A glutamate stands out on a helix of this target, a YgjP-like metallopeptidase domain-containing protein from the Patescibacteria group. It offers a negative charge beside a largely nonpolar patch, and the binder, a 116-residue nanobody, sits across both. All structures and outcomes here are computed, and none is measured.

Target: MDSNPYAPQGLARFRHRAKHLVLSRLAHYNALYGFRWERVSIRDQRTRWGSCSSTGTLSFNWRIAVIPAELADYVIVHELCHLKHLDHSSDFWAMVERAIPHHRACRRALRQIDRLIASRV

Starting binder: EVQLVESGGGLVQAGGSLGLSCSASGLKVKDNWMGWYRQAPGKQREFVARITTDGSTFYADTVKGRFTISRDNAKNTVYLQMNSLKPEDTAVYYCSSWNEYGKDYWGQGTLVTVSS

Predicted starting complex, target first:
């Protein structure tokens, strides 16, 4: 019987896949933006899909490796754009929109996935 | 074994319409997030449309208003109705599935060519 694929034990199983996915997709989208990051980290975060520190560390939930590809891309672009805008201003969303015009739908879909993950715990 | 089989691709003139089908076996479309992606020659695969288990739909901005994803749970089939087709819609179209266990499956693709 398959257990909860989103449980914290999945970090060990999916870290390499998540890191590879993130690095590949960052390189792809960064052709549009030309930003520079200092470090990419794969973490087990309960409350968010990603983050960007003021020092240029991009952090991603390992679960990004097991969600639909278009939602993974949205998360990656969201954090990439935080290298320029640390807030969620209109300028930030305009920048996200350059790569992911359907970002509002992606956010709505990620909330559905959040509910699925919560119902399993 | 899960199989997704696309059909309905072909040659169509710009401004025309085309309906694609994705017949599923080994899974139930009602229990999966079903979707369509496409890949044009020399480009990376890009998202086109998604229908979730609760029936919610969403689309890439480049196709919004022109394409409609739907499903028939009794026939275990997903559809993509494509209207107002443009030459830039030319691509191989892939049916995809994703489930709550993080598994995804892909079809072999069907070629759509839009001539001017």

Numbering is sequential along each chain, not by an antibody scheme. The glutamate is the target's E70, met by the binder's Y37, F47, R50 and F58. Each mutant is made from, and compared with, the best design so far, called the baseline.

## Mutant 1

Do W33→Y and S56→N improve predicted binding? No, they bring a large regression. The binder's W33, in CDR1, lies against the target's P68, A109, Q112 and I113, while S56 in CDR2 only grazes Q112. The mutant has no reliable pose. A smaller, more polar ring may cover that patch poorly, but the replacements are not separated.

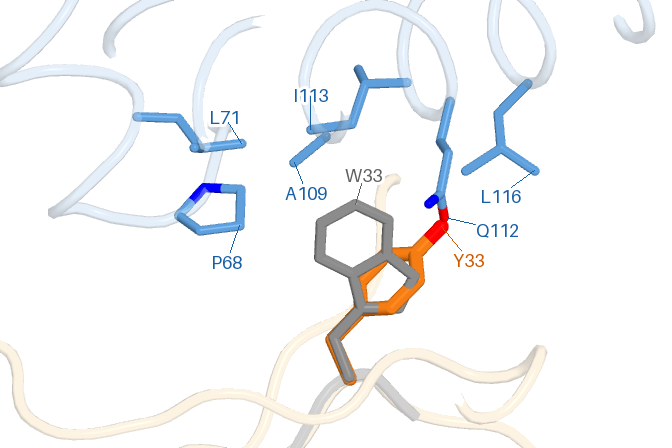
W33→Y on the baseline's pose near target P68, A109, Q112 and I113, with the old side chain gray, the new one orange and target residues blue. Each close-up shows one of several predicted models, with close polar atoms joined by dashes; a bond that most other predictions lack is treated as absent in the text.

## Mutant 2

Up, down or flat: predicted binding after T52→Y and W98→V? Sharply down. The binder's W98, in CDR3, hydrogen-bonds to the backbone of target V66 and rests on I67, P68 and I113. T52, in CDR2, just brushes target Q112. No dependable pose remains. Valine lacks tryptophan's reach and ring NH, though the bulky tyrosine could also be responsible.

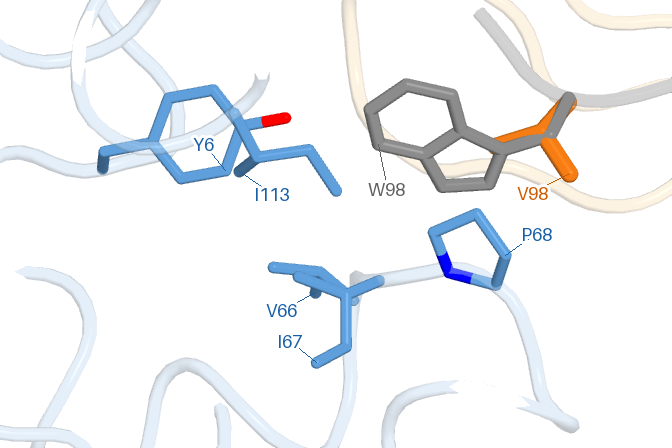
W98→V on the baseline's pose, beside target V66, I67, P68 and I113.

## Mutant 3

What does T52→L do to predicted affinity? It raises it. Threonine grazes target Q112, whereas leucine lightly touches both Q112 and A109, and the binder's D54 gains a hydrogen bond to Q112. A longer nonpolar side chain plausibly suits the alanine and helps settle CDR2 against this helix. L52 joins the baseline.

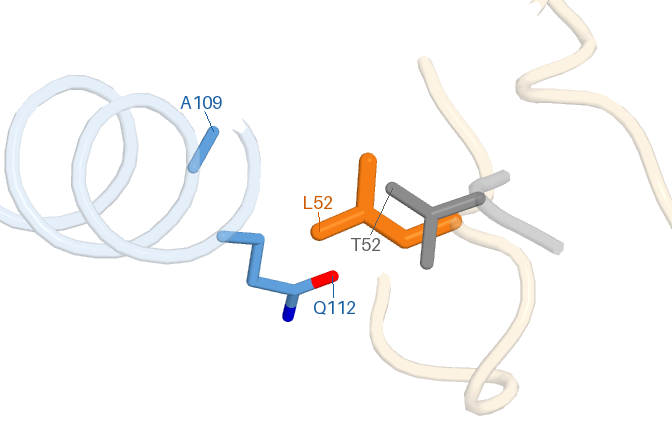
T52→L beside target A109 and Q112.

## Mutant 4

Imagine the baseline with only W98→E. How does its predicted affinity compare? It is far lower, and the complex cannot be modelled with confidence. Glutamate would put a charge where the binder's tryptophan covers target I67, P68 and I113, and it has no side-chain donor for the V66 backbone. Both probably matter.

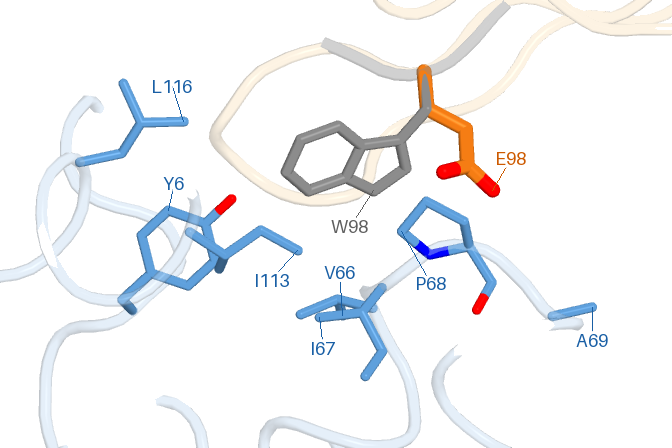
W98→E on the baseline's pose, near target V66, I67, P68 and I113.

## Mutant 5

Are D54→L and F58→I a predicted improvement? No, they are a severe setback, leaving no trustworthy pose. In the binder's CDR2, D54 hydrogen-bonds to target Q112, and F58 leans on target E70, H102 and A105. Leucine cannot make that bond, and isoleucine trades a flat ring for a branched shape. Either could explain the loss.

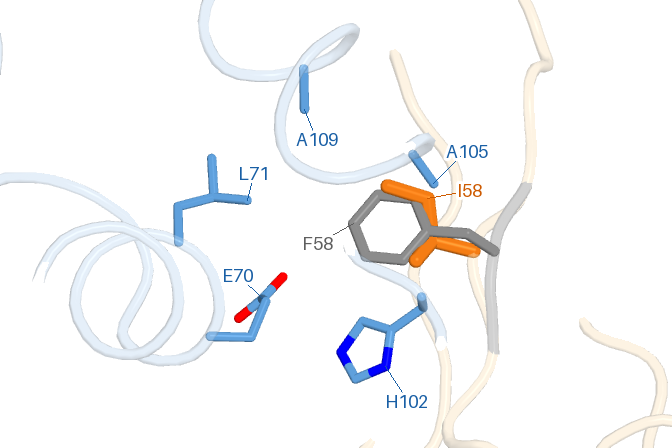
F58→I on the baseline's pose, near target E70, H102 and A105.

## Mutant 6

Does predicted binding go up, down or stay flat with D54→T? It goes far down, with no reliable pose. Threonine is polar, but its hydroxyl may not replace the binder's carboxylate as a partner for target Q112. Aspartate may also help shape the CDR2 turn. Losing D54 could therefore account for the previous mutant too.

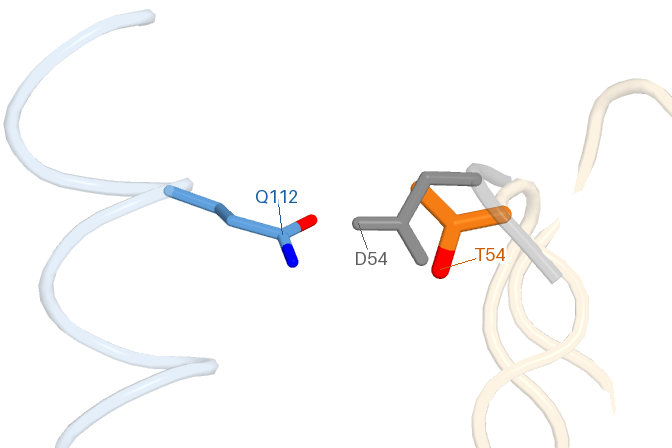
D54→T beside target Q112.

## Mutant 7

What does F58→G do to modelled affinity? It lowers it greatly, and the binder finds no convincing position. Glycine removes the whole side chain that meets target E70, H102 and A105. It probably leaves a gap and loosens the binder's backbone.

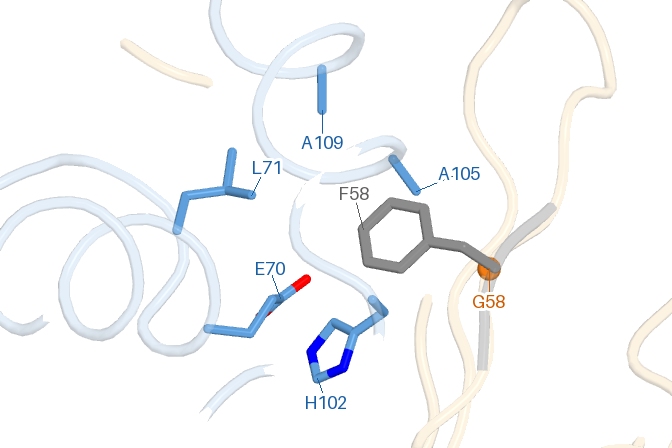
F58→G on the baseline's pose, near target E70, H102 and A105.

## Mutant 8

Suppose the only change is T53→K. How does expected affinity compare? It is much lower, with no dependable pose. The binder's T53, in CDR2, has no lasting contact with the target, so the contacts do not explain this. A long, charged side chain might disturb the loop between L52 and D54.

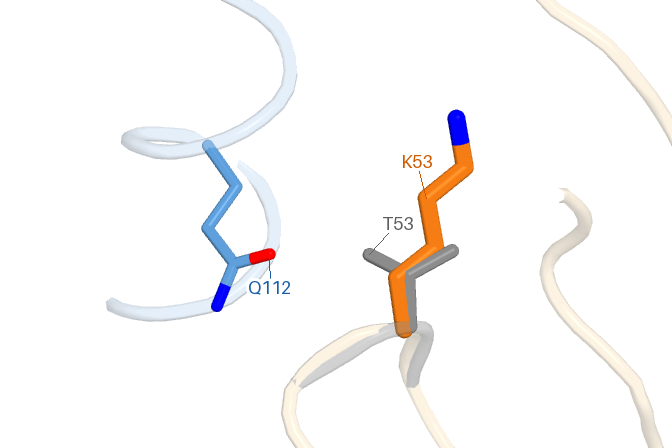
T53→K on the baseline's pose, near target Q112.

## Mutant 9

Do L52→I and Y59→Q improve modelled binding? No, it deteriorates badly, and the pose becomes uncertain. Both CDR2 residues touch the target only lightly, L52 at A109 and Q112, and Y59 at H102. Isoleucine branches closer to the backbone and glutamine gives up a ring, but such light contacts cannot tell us which matters.

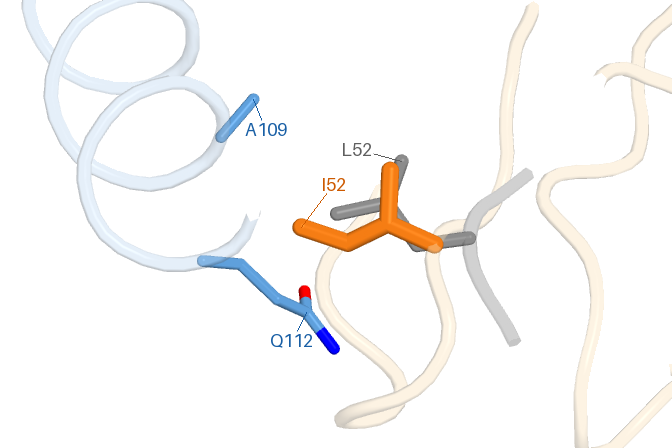
L52→I beside target A109 and Q112.

## Mutant 10

Up, down or flat: predicted binding after Y59→L? Down. Leucine grazes target H102 just as tyrosine does, and the binder's Y101 even gains a contact with target M1. Neither observation explains the decline. The tyrosine may serve mainly to support the binder's own structure.

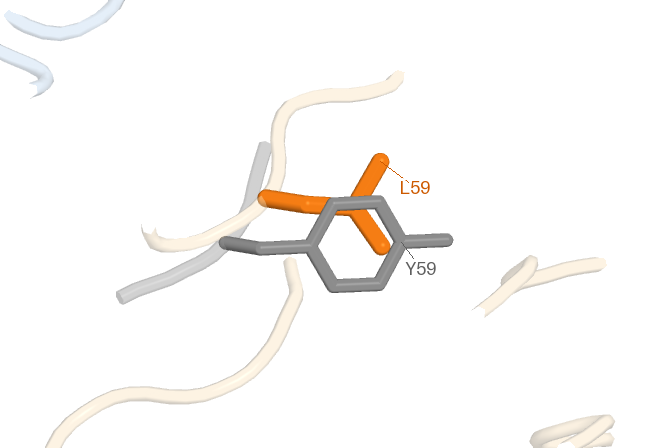
Y59→L, with no target residue close enough to be drawn.

## Mutant 11

What do Y59→D and N99→S do to predicted affinity? They lower it. Aspartate keeps the faint touch on target H102. In the binder's CDR3, serine loses asparagine's light contact with target Y6, and Y101 comes away from target P5. A looser CDR3 may contribute, although the previous mutant shows that replacing Y59 alone can be costly.

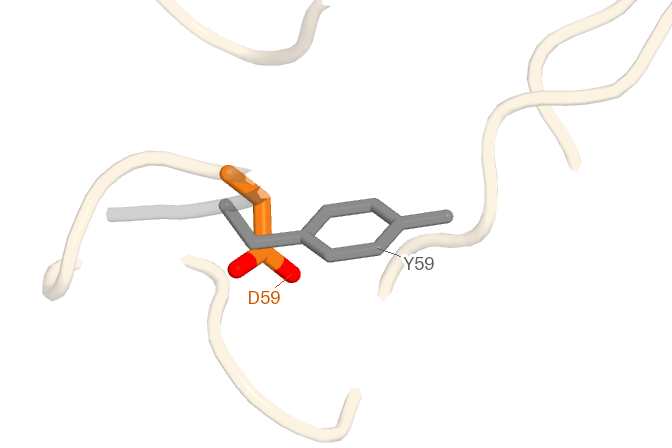
Y59→D, with no target residue near enough to appear.

## Mutant 12

Picture the baseline with just W98→I. How does computed affinity compare? It is far lower, with no credible pose. Isoleucine is nonpolar, like target I67, P68 and I113, but it is smaller than tryptophan and cannot hydrogen-bond to the V66 backbone. Together with valine and glutamate, it suggests that this position needs the broad ring, its NH, or both.

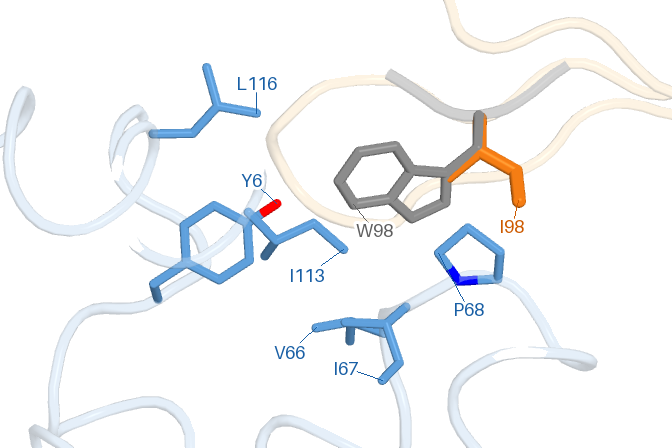
W98→I on the baseline's pose, near target V66, I67, P68 and I113.

## Mutant 13

Is Y101→W an improvement in predicted binding? No, it is a large step back. The binder's Y101, in CDR3, sits against target P5 and R120, and with tryptophan the complex has no reliable arrangement. The wider double ring may fit poorly beside the target's N-terminal loop.

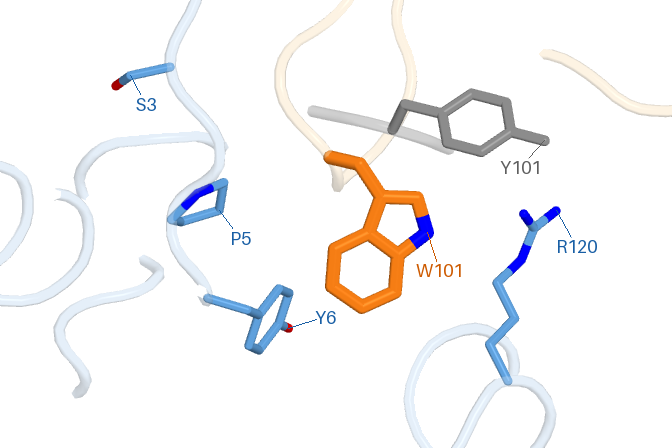
Y101→W near target S3, P5, Y6 and R120.

## Mutant 14

Up, down or flat: predicted binding after F58→L and Y101→R? Sharply up. The binder's L58 keeps target H102 and A105 but releases E70, whose backbone gains a hydrogen bond from the binder's Y37. R101 keeps target P5, leaves R120 and hydrogen-bonds to the backbone of S3. The binder's E100 also stops resting on R120.

Leucine may leave more room around E70 while still supplying nonpolar bulk, and arginine's long, flexible donor seems suited to an exposed backbone. Neither can be credited alone. Both enter the baseline.

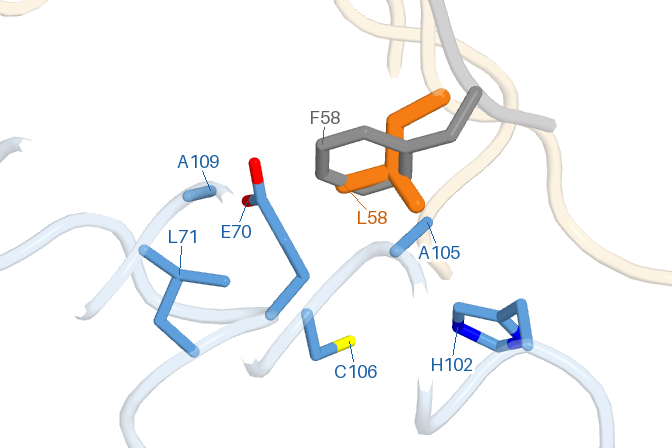
F58→L near target E70, H102 and A105.

## Mutant 15

What does E100→D do to predicted affinity? Nothing meaningful. In the binder's CDR3, aspartate keeps the backbone hydrogen bond to target Y6 and the contact with L116, and adds a salt bridge to R120. That pairing may gain little because both charges must shed water to form it. The baseline keeps E100.

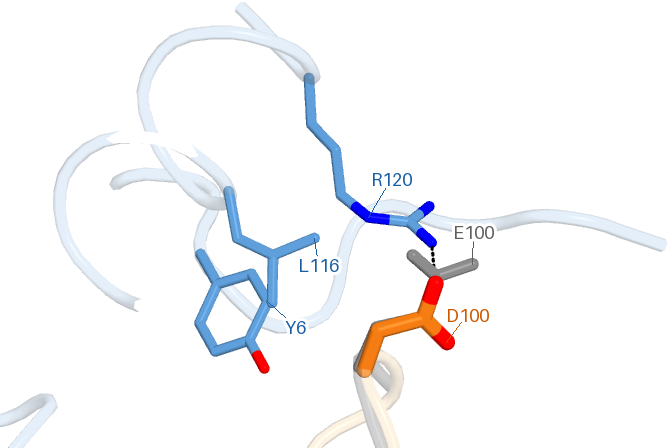
E100→D among target Y6, L116 and R120.

## Mutant 16

Imagine the baseline with R101→Y and G102→D. How does predicted affinity compare? It is much lower, with no confident placement. Tyrosine gives up the arginine that bonds to the backbone of target S3, while the binder's G102 normally bonds through its own backbone to target Y6. Earlier baselines accommodate Y101, so suspicion falls on aspartate crowding or reshaping CDR3, though this is not isolated.

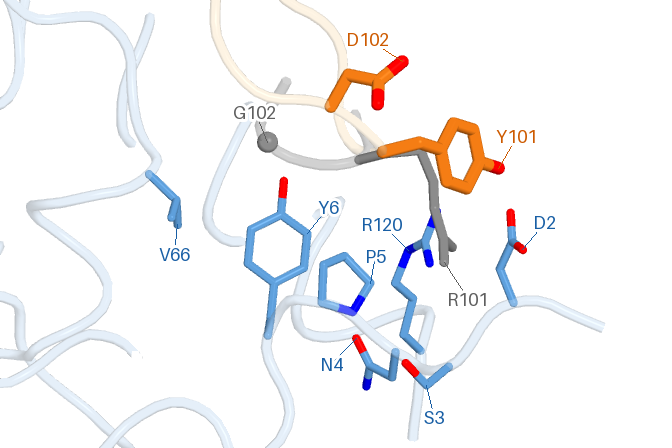
R101→Y and G102→D on the baseline's pose, near target S3, P5 and Y6.

## Mutant 17

Do Y59→A and R101→G improve expected binding? No, it falls steeply, and no pose is dependable. Glycine strips away the binder's side chain at target S3 and P5. Alanine removes the ring that grazes target H102, at a position already sensitive to replacement. Both may contribute.

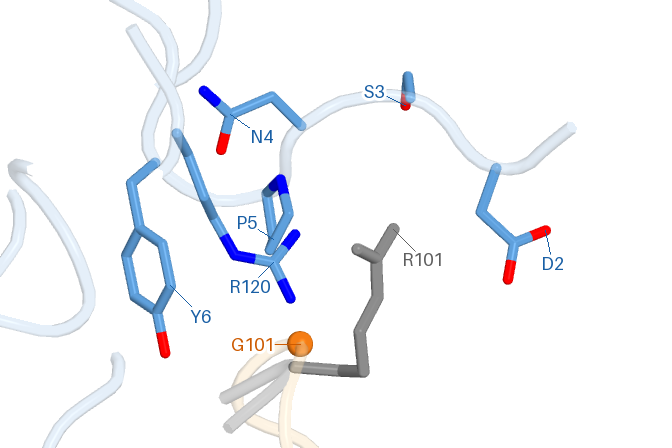
R101→G on the baseline's pose, near target S3, P5 and Y6.

## Mutant 18

Up, down or flat: modelled binding after R50→K? Far down. In the binder's CDR2, lysine keeps the salt bridge to target E70 and adds a contact with P68, while the binder's W33, L52 and T53 gain interactions with target Q112. However, its Y37 loses the bond to the E70 backbone, Q44 loses target R25, and E100 leaves target L116. The binder appears to shift, suggesting that arginine's length and broad charged group help position it.

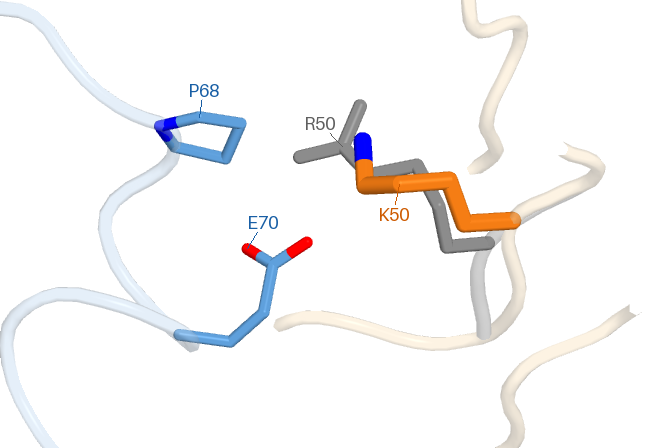
R50→K beside target P68 and E70.

## What the target wants

The best design is mutant 14, which carries T52→L, F58→L and Y101→R. It is predicted to bind far better than the start, with moderate confidence in the modelled interface.

Final binder: EVQLVESGGGLVQAGGSLGLSCSASGLKVKDNWMGWYRQAPGKQREFVARILTDGSTLYADTVKGRFTISRDNAKNTVYLQMNSLKPEDTAVYYCSSWNERGKDYWGQGTLVTVSS

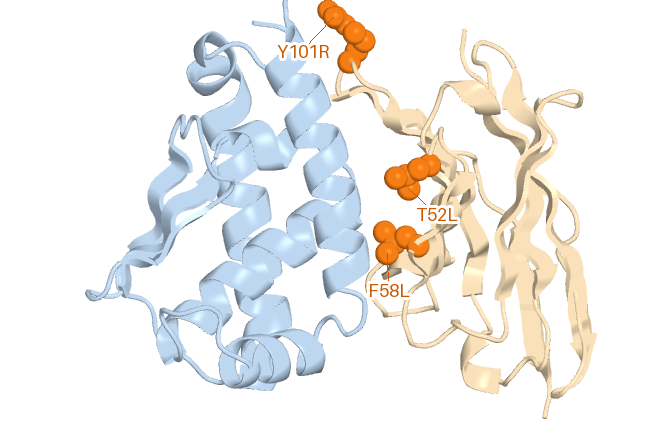
The final complex, with the target pale blue, the binder pale orange and the side chains that differ from the start as orange spheres.

At target E70, the predictions favor arginine at binder position 50, with Y37 hydrogen-bonding alongside. Over the patch around target P68 and I113, they favor tryptophan at 98 and, on less direct evidence, at 33. The binder's framework adds F47 on target E70, Q44 on R25 and H28, and D61 on P101, though neither these nor Y37 is varied.

In CDR2, the predictions favor leucine at 52 against target A109, aspartate at 54 for Q112, and leucine at 58 against H102 and A105. In CDR3, they favor arginine at 101, tested together with L58, for target S3 and P5. Either acidic residue serves at 100, and glycine is best kept at 102, both positions bonding through their backbones to target Y6.

They argue against shrinking or charging binder position 98, emptying 58, and placing lysine at 50 or 53, threonine at 54 or tryptophan at 101. The binder's Y59 is also best left alone, however little of the target it touches.